# Redesigning a nanobody against hypoxanthine phosphoribosyltransferase

Our target was hypoxanthine phosphoribosyltransferase from Sphingobacteriaceae.

Target sequence: MNPETVTVADKSFKLMISAESIAERIKVIGEQINHDFADQKPVLIGILNGCFLFMADLVKEINVDCEIAFMKVSSYHGGMESKRVITEDYDLKMDVSNRHLIIIEDIVDTGNTMRFIVDKLTARNPASVSVATLLHKPDAMEQNLDLQYVAFKIENKFVVGYGLDYKGLGRNLNEIYQVVL

Starting nanobody, numbered sequentially rather than by an antibody scheme: QVQLQESGGGLVQAGGSLRLSCAASERIRYLQVVGWFRQGPGKEREFAAAIVTRDGSTYYADSVKGRFTISRDNDKNTVYLQMNSLKPDDTAVYYCAADRAVVLFGIDEEKMYDYWGQGTQVTVSS

Predicted structure:
């Protein structure tokens, strides 16, 4: 039973996006990818950890020959300037030159992490780089990025569930919940 | 890559009607929302109407409610804007816009729409 409101750690969250709506969007996005990448053997690159449910469910809808890979990046305040620094915790173990790449992400908010990943992969001379994200916060966007597959555009609110966490918890919720203030 | 092409604009007398068309290069079912925006002389571009493709829900700006009707024809990959009882204030360039995402807020905001047509001129004479 999936309640309308959940508690994760010290905060309450209310339902934003149902599991049914997520599944419907994933089916459509999978169909679009099958059409767009027919005979191109795309490499689907999941961005850990948050992508894991979206990636797993999306791959079930991919009918073209494809490869699966993962990257992990983290952001933290670096140096003495308190600037956010994005670093790669886990890099790809494959040659991606002349390959069609599809980055699979749980959320693009400011776009800073995605900008780093796109730039890093583009430097490896792929045939193309596309972005598939479950969530996008247009009001938070700070980067000029093309997001080719977006399931939902949401308000700039904190969310948890379906791979997204609060204090390391809530990733295993089947649905997406927004914070109650 | 989604491409949108508007047609059906022109000159019409006040009280008249026009039907705008927006043809999409991609199946309409892959577009989660299609809308119309307009920019009158010396004005900011503003929302006119939108249709959510998955359930057919429609949204209208207050200035056009009751006079404009948005509809779709999935077989032709086309969205229509039927404009009745036109007024001189309706004179504008009308833009078709669309998005592939489910838009959970701001269906009347330009930033929610990634794909835009070139626009078609509607001129309503008094």

Nothing here was measured: the structures were predicted, and every binding outcome was inferred from them.

## Round 1

We began with Leu104→Val/Met112→Trp, which scored far below our template, the starting nanobody. In the binder's CDR3 loop, valine kept leucine's contacts and added target Ile154, while tryptophan spread from target Pro138 onto Lys153 and Ile154. However, binder Phe105 lost its hold on target Asp139 and Ile154, so the gains may have come at a neighbour's expense.

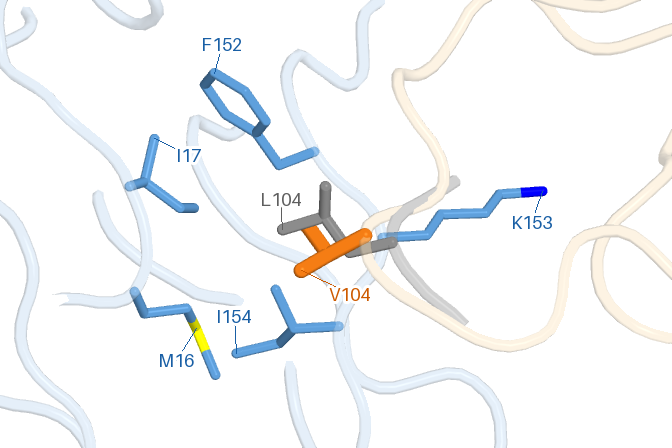
Leu104→Val near target Ile17, Phe152 and Ile154, with the old side chain gray, the new one orange and target residues blue. These views use one predicted model apiece and draw its polar contacts as dashes; the discussion ignores those that don't recur across predictions.

## Round 2

Val102→Ile/Lys111→His/Met112→Trp scored about level with the template, which stayed. Trp112 made broad contact, and His111 replaced a salt bridge to target Asp139 with a hydrogen bond. Meanwhile, binder residues 102 and 104 lost their backbone bonds to the target strand, as Ala101 and Val103 took over some of their contacts. The loop apparently slipped, with gains offsetting losses.

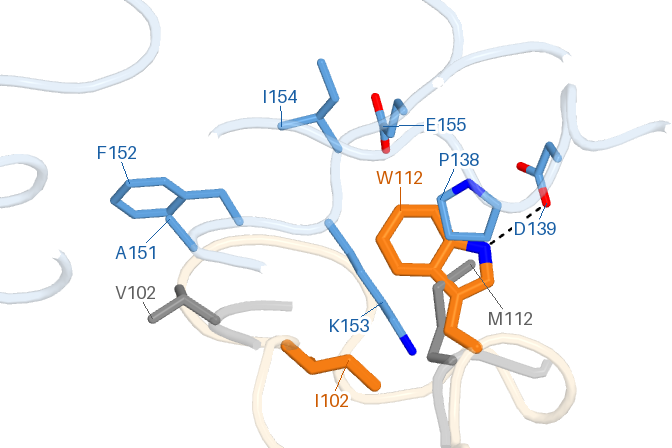
Met112→Trp and Val102→Ile, with target Pro138, Asp139 and Ala151 through Glu155.

## Round 3

Arg54→Leu/Leu104→Val was predicted to bind worse and was dropped. Binder position 54, in CDR2, only grazed target Glu24 with either side chain. Val104 again reached target Ile154, and binder Phe105 again lost target Asp139. That repeated loss may have mattered, but we cannot separate the two substitutions.

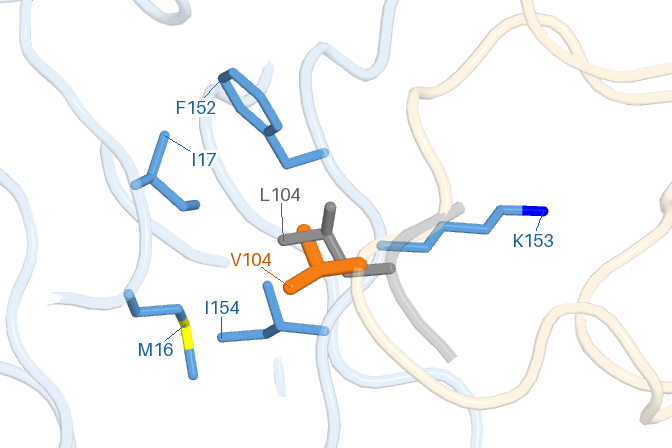
Leu104→Val beside target Met16, Ile17 and Phe152 through Ile154.

## Round 4

Tyr30→Phe/Lys111→His left predicted binding about the same, so the template stood. Phenylalanine lay against target Glu31 and Gln32 just as tyrosine had, suggesting that the hydroxyl was dispensable. His111 once more traded the salt bridge with target Asp139 for a hydrogen bond.

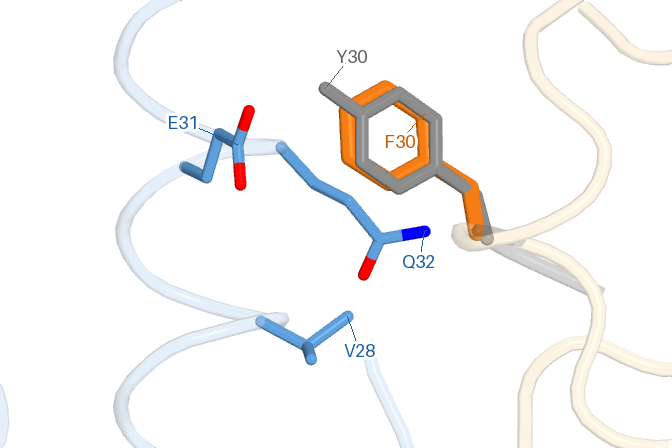
Tyr30→Phe with target Val28, Glu31 and Gln32.

## Round 5

Ala101→Phe/Lys111→His gave a far poorer predicted binder and was discarded. The complex could not be modelled reliably, so we have no new contacts to read. Because His111 had been tolerated earlier, suspicion falls on Phe101. Alanine had nestled against target Val150, Phe152 and Lys153, where a ring probably had no room.

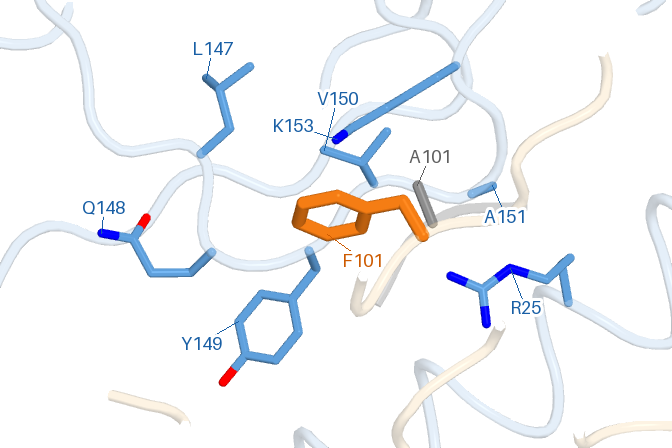
Ala101→Phe with target Arg25, Leu147 through Ala151, and Lys153.

## Round 6

Val103→Phe/Leu104→Val/Met112→Trp scored above the template and replaced it. Where Val103 had only brushed target Lys153, phenylalanine rested against it; an aromatic ring suits lysine's long hydrocarbon stem. Val104 kept its backbone bond and touched a hydrophobic patch of target Met16, Ile17, Phe152 and Ile154. Trp112 covered target Pro138, Asp139 and Lys153 through Glu155, and hydrogen-bonded to Asp139.

Now think back to round 1. That design differed from this one only at position 103, so in this background Phe103 turned a large loss into a gain.

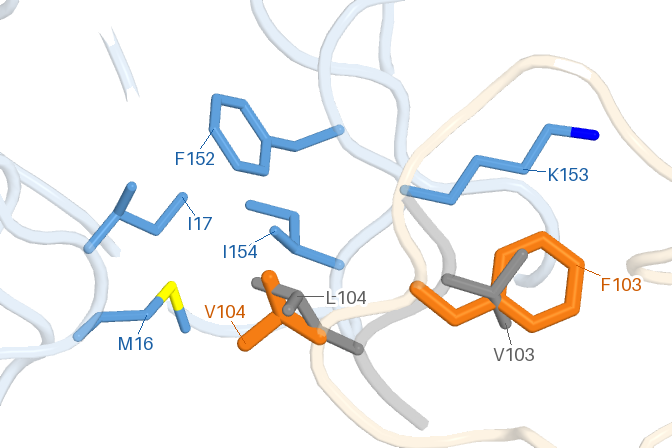
Leu104→Val and Val103→Phe, with target Met16, Ile17 and Phe152 through Ile154.

## Round 7

Arg100→Ala/Val104→Ile/Asp114→Gly scored about the same as the new template and was not kept. Ala100 preserved the hydrogen bond to target Arg25, which needed only backbone, and Ile104 matched valine's contacts. Salt bridges from binder Asp114 to target Lys153 and from binder Arg29 to target Glu31 disappeared, suggesting that neither was essential.

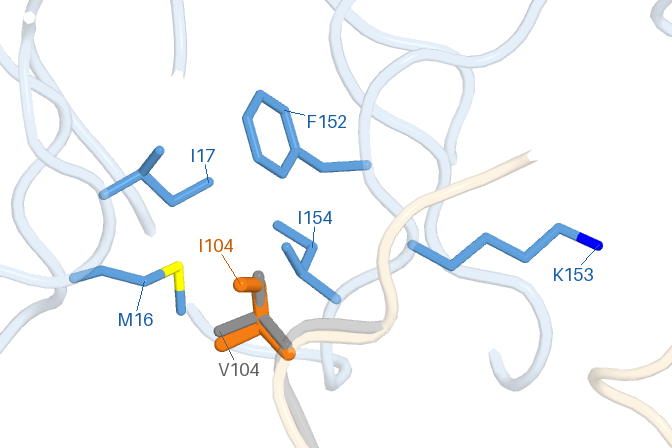
Val104→Ile among target Met16, Ile17, Phe152 and Ile154.

## Round 8

Phe105→Gln/Glu109→Lys was predicted to bind better and became the template. Glu109 had lacked a stable partner, whereas lysine formed salt bridges with target Asp139 and Glu155. Gln105 kept phenylalanine's contact with target Glu155 and added a hydrogen bond to its backbone. A positive charge and a polar donor plausibly suited this acidic patch, though their shares of the gain are unknown.

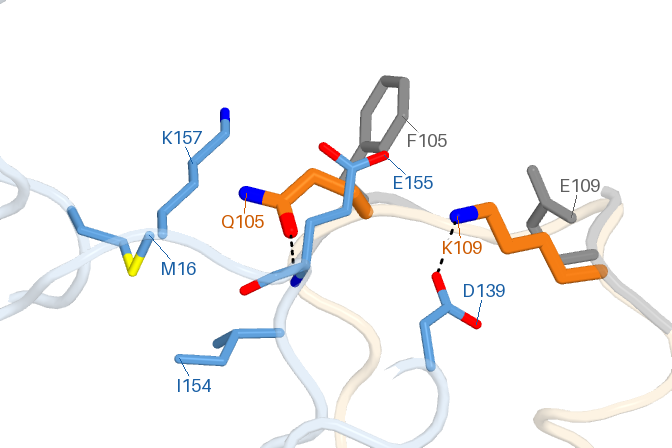
Phe105→Gln and Glu109→Lys, with target Asp139, Glu155 and Lys157.

## Round 9

Arg29→Leu/Ala101→Ile scored below the template and was set aside. Leu29 gave up the salt bridge to target Glu31, although round 7 had tolerated that loss. Ile101 touched the same residues as alanine, but binder Gln32 came away from target Arg25. Extra bulk at 101 may have nudged the surfaces apart.

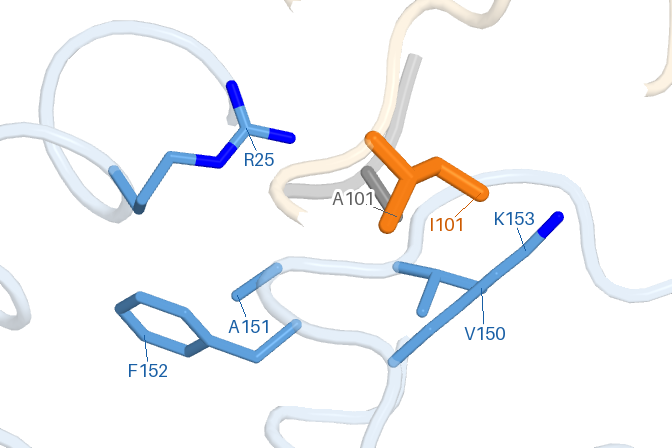
Ala101→Ile beside target Arg25 and Val150 through Lys153.

## Round 10

Phe103→Trp/Val104→Phe made a poorer predicted binder, and the template stayed. Trp103 still leaned on target Lys153. Phe104, however, lost target Met16, Ile154 and the backbone bond to Lys153, while binder Gln105 lost its hydrogen bond. The ring at 104 was probably too large to let the backbones pair there.

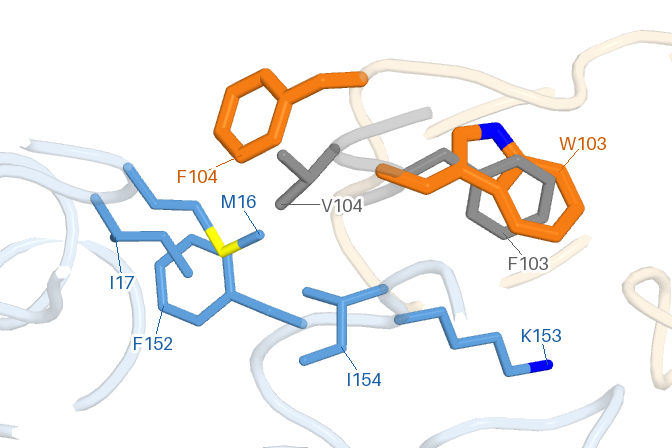
Val104→Phe and Phe103→Trp, with target Met16, Ile17 and Phe152 through Ile154.

## Round 11

With Arg100→Tyr/Lys109→Val/Trp112→Met, the nanobody was predicted to bind worse, so none was kept. Tyr100 retained the backbone bond to target Arg25. Val109 could not replace lysine's salt bridges, and Met112 lost tryptophan's contacts with target Asp139, Ile154 and Glu155. Either retreat from the acidic patch could explain the decline.

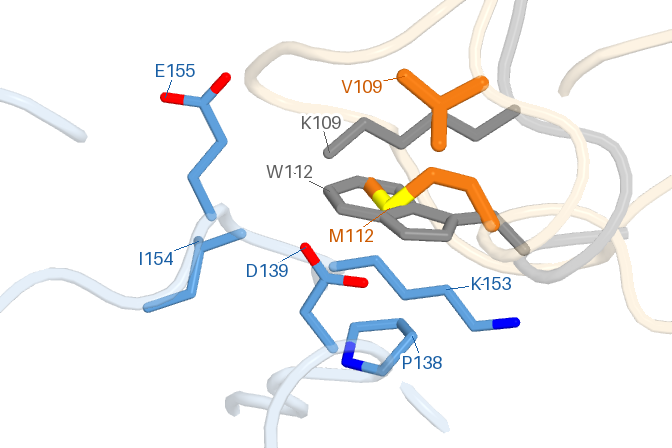
Trp112→Met and Lys109→Val, with target Pro138, Asp139 and Lys153 through Glu155.

## Round 12

Phe103→Pro/Asp114→Glu scored below the template and was dropped. Both new residues merely skimmed target Lys153, so the ring contact and a salt bridge were gone. Since round 7 had tolerated losing that bridge, the substitution at 103 seems the likelier cause.

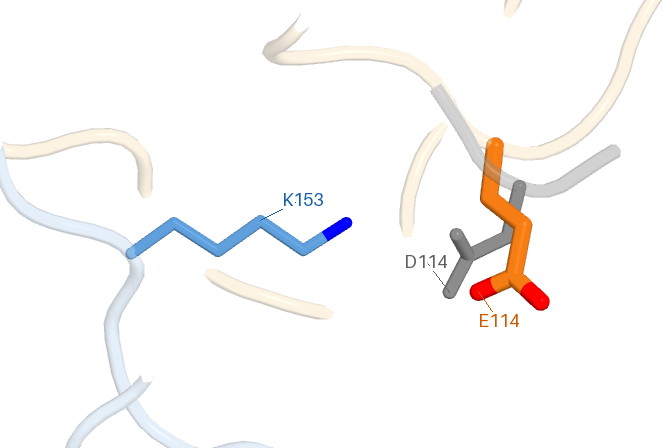
Asp114→Glu beside target Lys153.

## Round 13

Tyr30→Trp/Asp99→Pro was predicted to bind far worse and went no further. No dependable binding arrangement emerged. In the template, Tyr30 had touched target Val28 and Gln32, and Asp99 had formed a salt bridge with target Lys153. Proline removed that charge and may have distorted CDR3, but this round alone could not assign the blame.

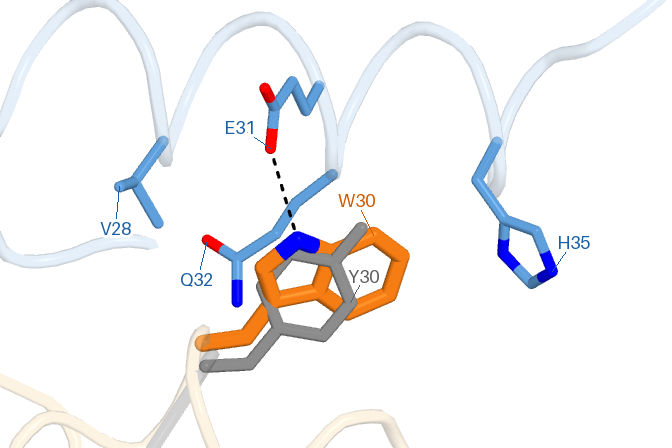
Tyr30→Trp with target Val28, Glu31, Gln32 and His35.

## Round 14

Arg27→Leu/Gln105→Lys was a comparable predicted binder, leaving the template in place. Binder position 27 had no lasting target contact before or after. Lys105 stayed against target Glu155 without glutamine's hydrogen bond, and binder Lys109 lost its bridge to that residue. The contacts do not explain why these losses cost so little.

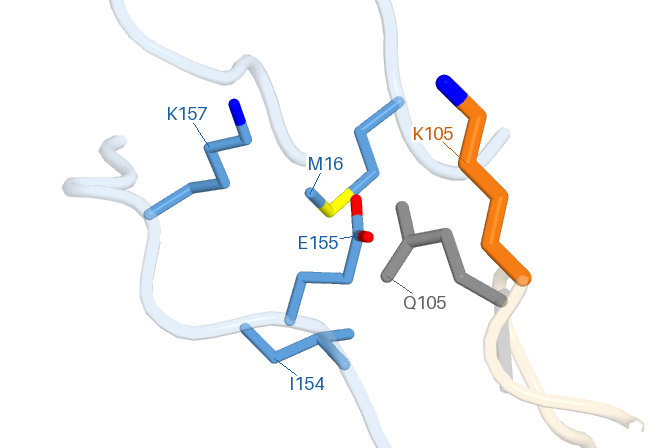
Gln105→Lys near target Met16, Ile154, Glu155 and Lys157.

## Round 15

Tyr30→Phe/Val102→Phe/Gln105→Gly scored roughly even with the template and was not adopted. Phe30 stayed on the target helix, adding Glu31. Phe102 preserved valine's contacts with target Arg25 and Phe152 and its backbone bonds, so this position apparently had room for a ring. Gly105 nearly let go of target Glu155, and binder Lys109 again lost its bridge there.

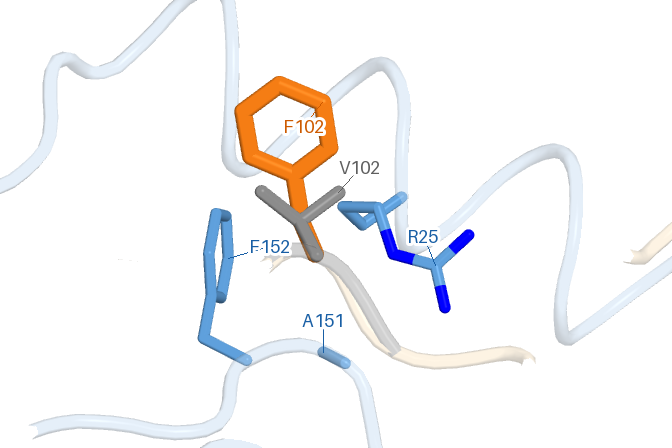
Val102→Phe with target Arg25, Ala151 and Phe152.

## Round 16

Tyr30→Trp/Phe103→Leu/Gln105→Phe was predicted to bind about as well as the template, which remained. Trp30 left target Val28 but reached His35 and hydrogen-bonded to Glu31. Leu103 maintained contact with target Lys153, while Phe105 lost glutamine's hydrogen bond. Notice that Trp30 was tolerated here, which points to Pro99 as the likely problem in round 13.

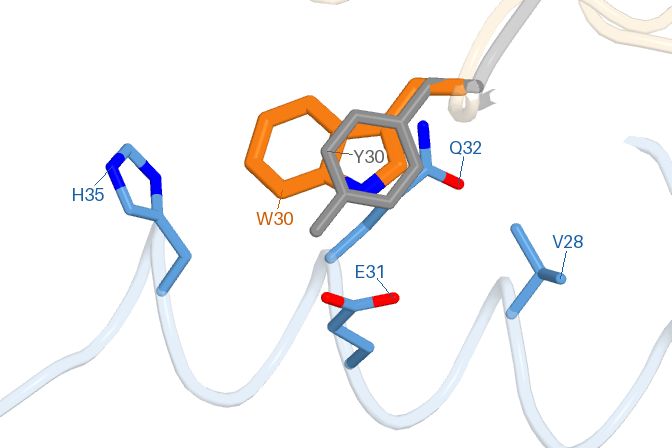
Tyr30→Trp beside target Val28, Glu31, Gln32 and His35.

## What this target wants

Our best design came from round 8. It carried Val103→Phe/Leu104→Val/Phe105→Gln/Glu109→Lys/Met112→Trp, all in CDR3, and was a far better predicted binder than the start, with a confidently modelled interface.

Final sequence: QVQLQESGGGLVQAGGSLRLSCAASERIRYLQVVGWFRQGPGKEREFAAAIVTRDGSTYYADSVKGRFTISRDNDKNTVYLQMNSLKPDDTAVYYCAADRAVFVQGIDKEKWYDYWGQGTQVTVSS

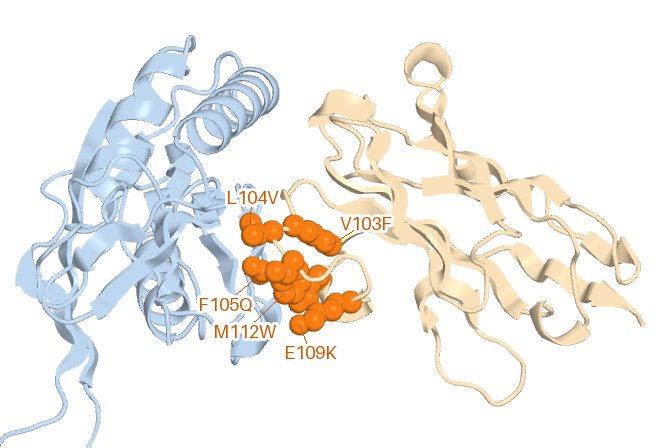
The whole final complex, with the target pale blue, the binder pale orange and side chains that differ from the start as orange spheres.

So what should we take away? The predictions favored a CDR3 that paired its backbone, through positions 102 and 104, with the target strand at Ala151 and Lys153. Along that stretch they favored a small alanine at 101, valine or phenylalanine at 102, and phenylalanine or leucine at 103 against target Lys153. With Phe103 present, valine or isoleucine at 104 suited the hydrophobic patch.

Around that core, they favored binder Asp99 paired with target Lys153, and binder Lys109 and Trp112 facing target Asp139 and Glu155. Binder position 30 accepted each aromatic tried against the helix, and 105 was permissive.

The choices to avoid appeared to be bulk at 101, a ring at 104, proline at 99 or 103, and giving up Lys109 and Trp112 together. Because substitutions came in groups, most of these preferences remain inferences about predicted binding.